Student: The target is the plasmid stabilization system protein ParE from Aminicella lysinilytica: MGKCSISFASPAKDDIMQIRTYISNVLKNKKAARDTIDIIERAVMSLSEMPERGRKVLDEDIDAQGIRFIIAGNFVIFFRIDAESIIIIRILHNKRNWRELLQGDSKQVKE

The starting binder is a nanobody, numbered sequentially along its chain: DVQLVESGGGLVQAGGSLGLSCAASGTLGLFYTMGWYRQAPGKQREMVATSTFGGSINYADSAKGRFTISRDNAKNTVYLQMNSLKPEDTAVYYCNYKSNRRYDGGGDYWGQGTQVTVSS

Predicted complex (target, then binder):
Amino acid sequence: MGKCSISFASPAKDDIMQIRTYISNVLKNKKAARDTIDIIERAVMSLSEMPERGRKVLDEDIDAQGIRFIIAGNFVIFFRIDAESIIIIRILHNKRNWRELLQGDSKQVKE
Amino acid sequence: DVQLVESGGGLVQAGGSLGLSCAASGTLGLFYTMGWYRQAPGKQREMVATSTFGGSINYADSAKGRFTISRDNAKNTVYLQMNSLKPEDTAVYYCNYKSNRRYDGGGDYWGQGTQVTVSS
Repeated sequence: MGKCSISFASPAKDDIMQIRTYISNVLKNKKAARDTIDIIERAVMSLSEMPERGRKVLDEDIDAQGIRFIIAGNFVIFFRIDAESIIIIRILHNKRNWRELLQGDSKQVKE
Repeated sequence: DVQLVESGGGLVQAGGSLGLSCAASGTLGLFYTMGWYRQAPGKQREMVATSTFGGSINYADSAKGRFTISRDNAKNTVYLQMNSLKPEDTAVYYCNYKSNRRYDGGGDYWGQGTQVTVSS
């Protein structure tokens, strides 16, 4: 069974570093930081087997870019499928204004 | 294609301290584990300390309480502070990078090693 490769856009790398740092250093909870990172990594790795299970974003500009998402605990993982690769675009808390963040990033990526 | 460069080895008297560093470069992933292994003459290479991206740290029994691994994710660099060194710590110390092969930078990569010699 073939599996897709996984790469991370720079904003996604920044997102997860901020998540880890915030929980570990600001909230002073290293165990929760490790647990959260584990949940996110497992969700990301699950895409390698069946990336089409991600849901489409119901926003015309975002959908036109092929952006899909899956849920990982309190976080939403946004990604694209590019041939045999999965590109993780953002990893954002589900209560943030992710539509605004994705539209800003999408305009920057288009340029 | 990950490259690892160790530094900080040398000769030190028993009871002394040394700090090792290892910088990773090339096509690096995100979810990778870095660590230090060592190999004394005539012995098998053994784990000394590892640090996952999420912050999980593991030490060999021989290192606990004396060695501290730390990691600077921004510089893709891992450090090993070795205190209270003993002659039996004498070995070549190797930096290691491990990541799932599905990720960018996936694989198992090793540095060339740095010699640590602890005299009595």

Where does it sit?

Tutor: On a helical face, including target I16, M17, I37, E41 and M45, and an adjoining strand carrying I6 and F8. All structures and binding outcomes here are computed, and none is measured. Each variant is built on the running best and compared with it.

Student: What does Y103L/D104P do in the binder's CDR3?

Tutor: It is predicted to weaken binding. L103 loses the tyrosine's packing on target F8 and hydrogen bond to E41. Proline has no backbone NH, and binder positions 104 and 102 both lose backbone bonds to target I6. A new salt bridge from binder R102 to E49 apparently cannot compensate.

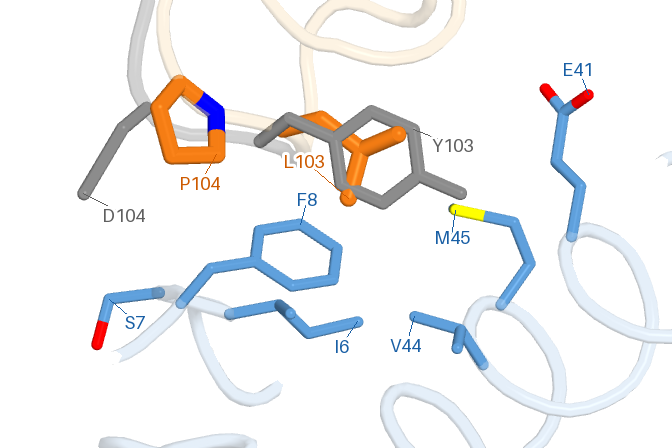
Y103L/D104P near target I6, F8 and E41, with old side chains gray, new ones orange and target residues blue. Throughout, dashed lines are the polar contacts of just the one model drawn; some don't hold up in repeat predictions, and the text doesn't count them.

Student: And G54L/S56W in CDR2?

Tutor: It comes out behind in the prediction. Both small residues only grazed the target, near R34. Now the pose shifts, putting L54 on target K13 and W56 on M17, perhaps because the original arrangement cannot fit that bulk.

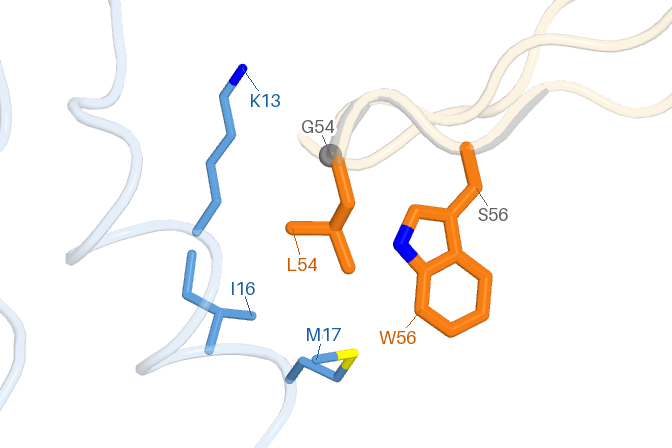
G54L/S56W near target K13 and M17, with the old binder overlaid on the new pose.

Student: What about G54S/R102H?

Tutor: Predicted binding is about unchanged. S54 packs on target R34 and I37 and hydrogen-bonds to D38. H102 keeps the packing on K3 and M45 but loses arginine's bond to the K3 backbone. Gain and loss may cancel. The starting design stays.

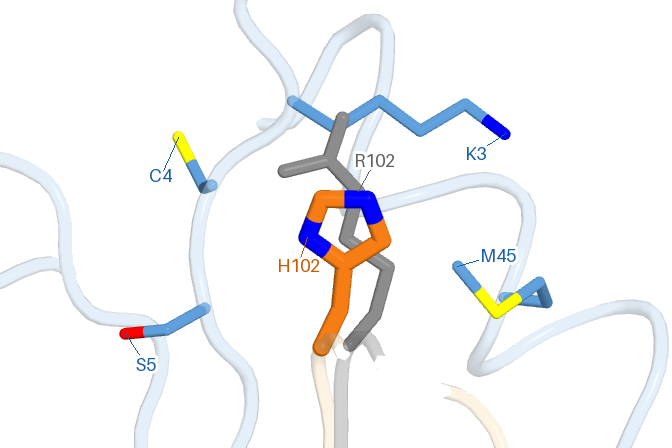
R102H beside target K3, C4 and M45.

Student: How does Y32N/S56R fare?

Tutor: It is predicted to strengthen binding and becomes the running best. R56 forms salt bridges with target D35 and D38, beyond serine's reach, despite the like charge of nearby R34. Binder position 32 in CDR1 makes no steady contact either way, so the bridges are the likelier cause, though the substitutions are not separated.

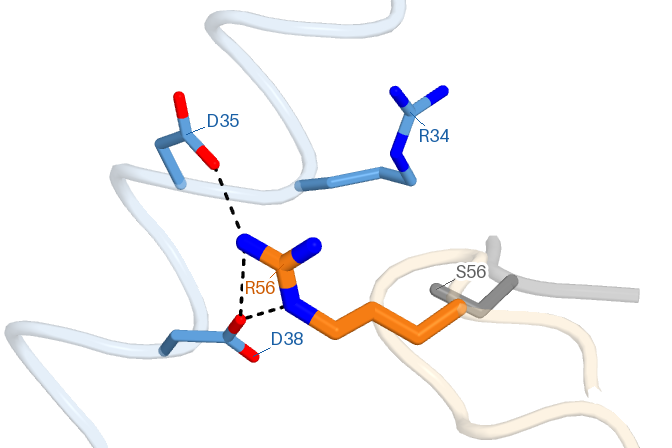
S56R beside target R34, D35 and D38.

Student: What happens with F31Y/D104G?

Tutor: The pair is predicted to be damaging. Y31 keeps phenylalanine's packing on target F8, I16 and E41 and adds a hydrogen bond to the I37 backbone. G104, however, loses the backbone bond to I6 and packing on S7. A more flexible loop or a partly buried hydroxyl could outweigh the gains.

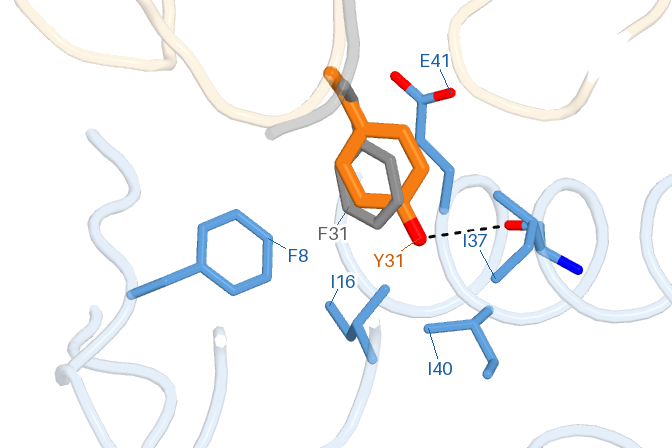
F31Y among target F8, I16, I37 and E41.

Student: And F31V/R56H?

Tutor: It falls far behind in the prediction, with no reliable placement on the target. Valine probably underfills the ring's space by target F8 and I16, while histidine, shorter and mostly neutral, is a poor partner for D35 and D38.

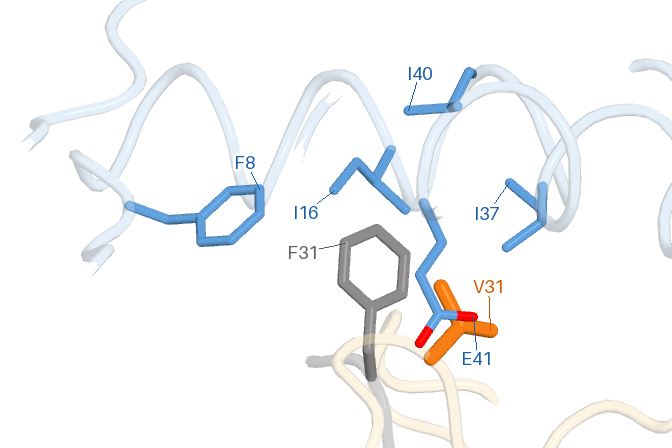
F31V with target F8, I16, I37 and E41.

Student: What about R56S/R102H?

Tutor: This is predicted to weaken binding. S56 gives up the salt bridges to target D35 and D38, while H102 retains the I6 backbone bond and adds one to the C4 backbone. Since H102 was tolerated alongside G54S, the missing bridges are the stronger suspect.

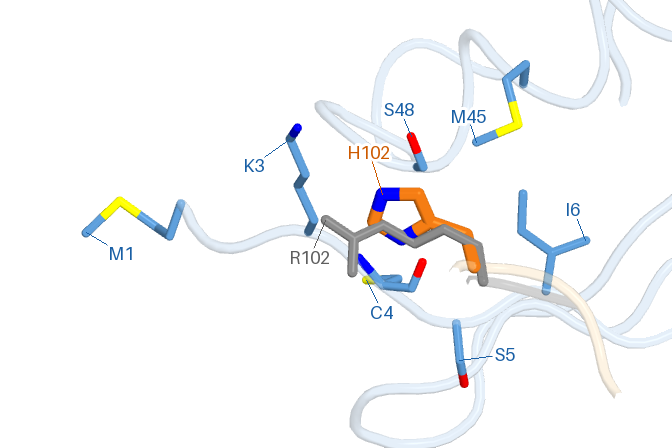
R102H beside target K3, C4, I6 and M45.

Student: What does G54E do alone?

Tutor: It is predicted to be severely damaging, leaving no trustworthy pose. Glycine lay lightly against target R34 and I37. Glutamate probably crowds that spot and brings negative charge near D38 and E41.

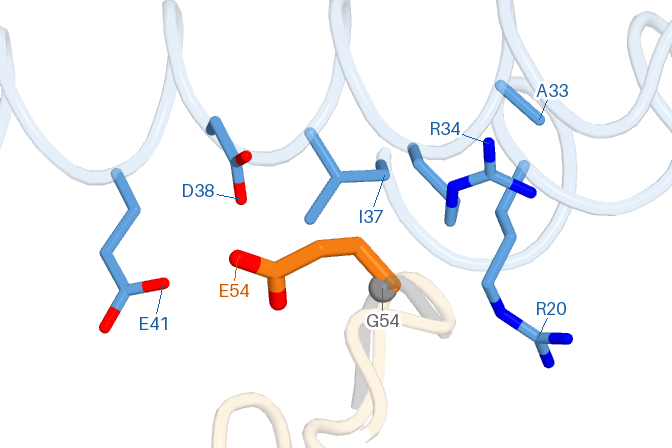
G54E overlaid on the earlier pose, near target R34, I37, D38 and E41.

Student: And L30I in CDR1?

Tutor: It comes out ahead in the prediction and is the new running best. Isoleucine keeps leucine's packing on target F8 and I16 and trades K13 for M17, which binder framework residue N73 now also touches. Its branching may fit this hydrophobic patch better.

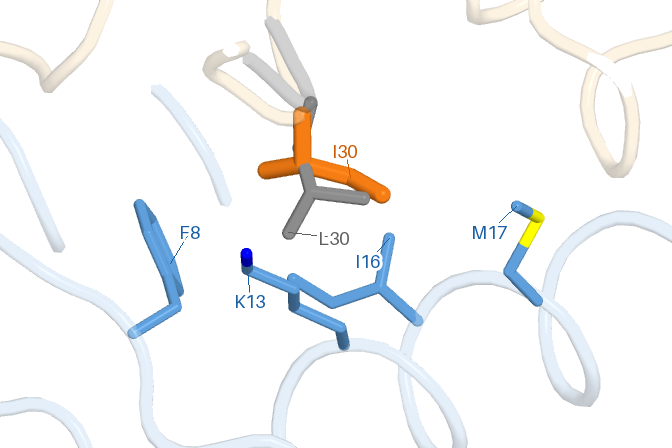
L30I against target F8, K13, I16 and M17.

Student: How about R56L/R102F?

Tutor: Predicted binding weakens sharply, and the placement becomes uncertain. Leucine cannot form salt bridges with target D35 and D38, and phenylalanine's side chain cannot hydrogen-bond to the K3 backbone. Either loss could matter.

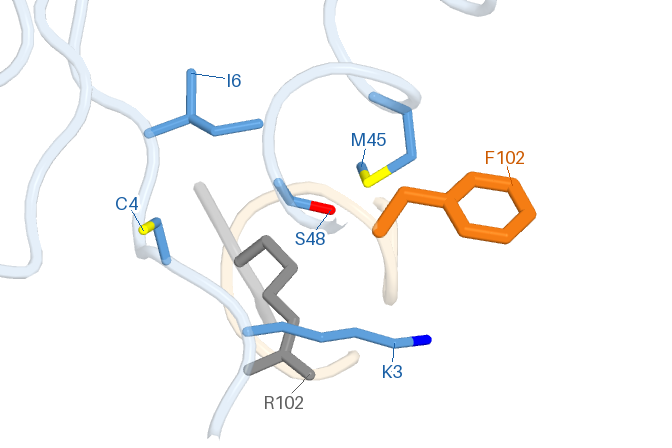
R102F overlaid on the earlier pose, near target K3, I6 and M45.

Student: What follows from I30M/F53K?

Tutor: It comes out far behind in the prediction, without a dependable pose. Binder I30 and F53 both covered target I16 and M17. Methionine is more flexible than isoleucine, and lysine would put positive charge by that nonpolar surface and R20, both plausible costs.

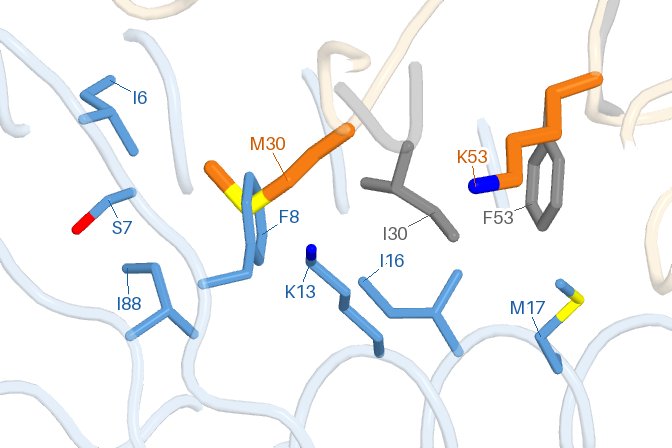
I30M/F53K overlaid on the earlier pose, near target F8, I16 and M17.

Student: And F53T/Y103F?

Tutor: It is predicted to be tolerated, with no clear gain, so it is not kept. T53 loses the ring's packing on target I16, M17, R20 and I37 but retains the backbone bond to R20. F103 loses the E41 hydrogen bond while adding packing on E41 and V44. Neither the ring at 53 nor the hydroxyl at 103 seems indispensable.

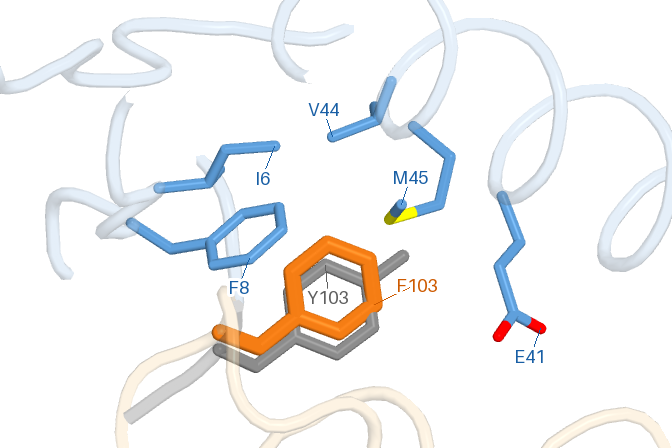
Y103F among target I6, F8, E41, V44 and M45.

Student: What does D104N change?

Tutor: Predicted binding stays about level, and D104 remains. Aspartate only skims target I6 and S7 in the running best, whereas asparagine makes the I6 backbone bond and packs on S7. Aspartate did both in earlier structures, so its charge seems unimportant.

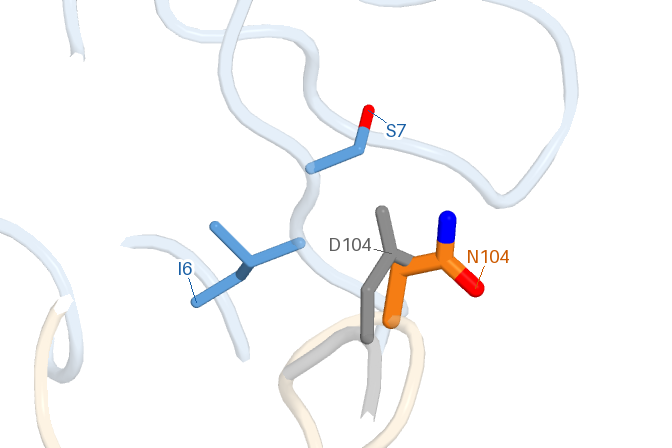
D104N beside target I6 and S7.

Student: What about I30T?

Tutor: It is predicted to weaken binding. Threonine keeps target I16 but loses F8 and M17. It branches like isoleucine, so nonpolar bulk appears to matter too.

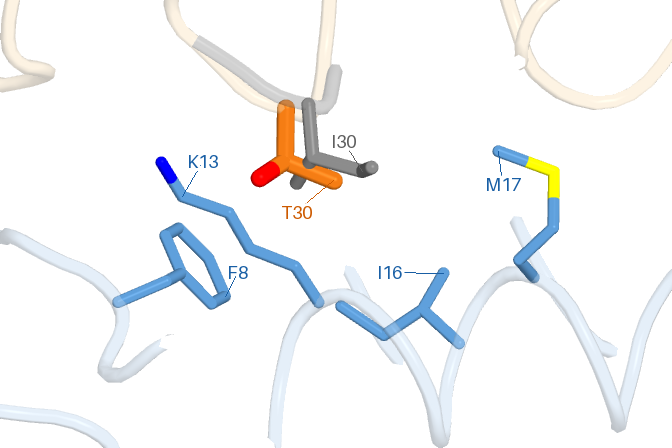
I30T near target F8, I16 and M17.

Student: How does G29A/G54S fare?

Tutor: It is predicted to be advantageous and becomes the running best. Where glycine made only glancing contact, S54 packs on target R34 and I37 and hydrogen-bonds to D38. Binder position 29 has no steady contact before or after, though alanine might stiffen CDR1. Neither substitution appears alone, so the credit stays shared.

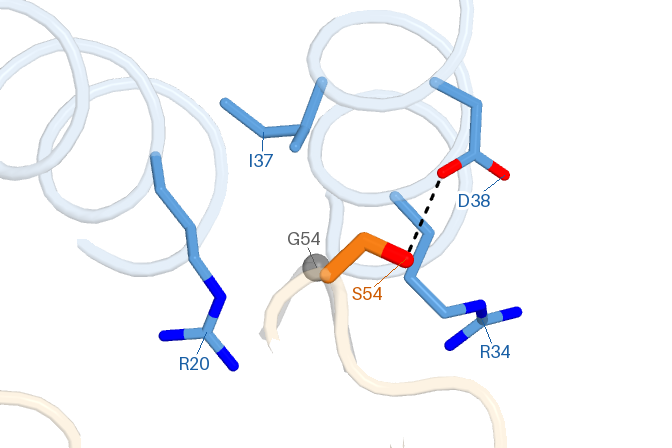
G54S beside target R34, I37 and D38.

Student: And L28V/F31S?

Tutor: It is predicted to be highly damaging, and no convincing pose emerges. Binder L28 only brushed target K13, while F31 lay against F8, I16, I37 and E41. Replacing that ring with small, polar serine is the likelier problem.

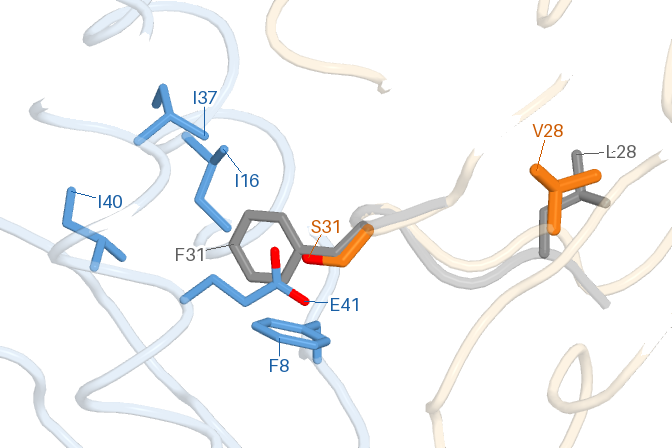
L28V/F31S overlaid on the earlier pose, near target F8, I16, I37 and E41.

Student: What about F31M/R102W?

Tutor: It lands far behind in the prediction, again without a reliable pose. Methionine is nonpolar but lacks the flat ring that met target F8 and I37. Tryptophan may be too bulky where arginine lay along K3 and M45. Their effects cannot be separated.

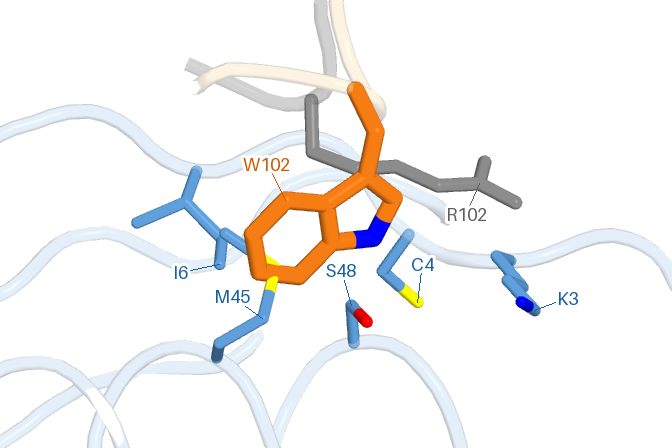
R102W overlaid on the earlier pose, near target K3, I6 and M45.

Student: Which design is best overall?

Tutor: The one carrying G29A/L30I/Y32N/G54S/S56R, which comes out far ahead of the start in the prediction, with a confidently modelled interface: DVQLVESGGGLVQAGGSLGLSCAASGTLAIFNTMGWYRQAPGKQREMVATSTFSGRINYADSAKGRFTISRDNAKNTVYLQMNSLKPEDTAVYYCNYKSNRRYDGGGDYWGQGTQVTVSS

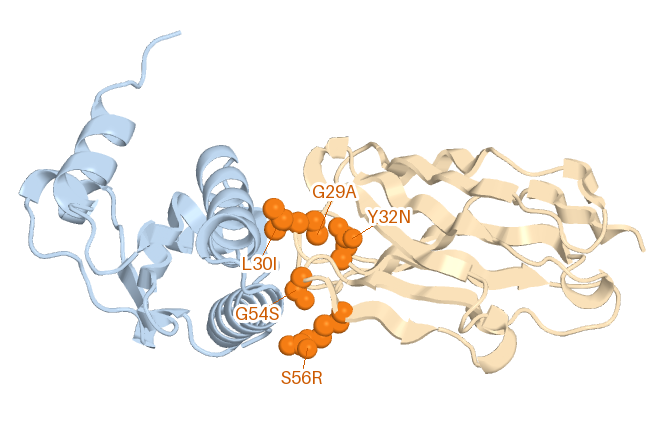
The final complex, with the target pale blue, the binder pale orange and side chains differing from the start as orange spheres.

Student: So what does this target want from a binder?

Tutor: The predictions favor nonpolar cover for target F8, I16, M17 and I37, supplied by isoleucine at binder position 30 and phenylalanine at 31. Every replacement of F31 fares worse, though always alongside another substitution. F53 adds packing, but threonine is tolerated there together with Y103F.

By target D35 and D38, they favor arginine at binder position 56 and a small hydrogen-bonding serine at 54. In CDR3, they favor an aromatic ring at 103 against target I6, F8 and M45, with 102 and 104 making backbone bonds to I6. Arginine or possibly histidine serves at 102, and aspartate or asparagine at 104.

The clearest things to avoid are glutamate at 54 and threonine at 30. Paired substitutions also caution against bulk at 54, lysine at 53, losing the charge at 56, phenylalanine or tryptophan at 102, and proline or glycine at 104.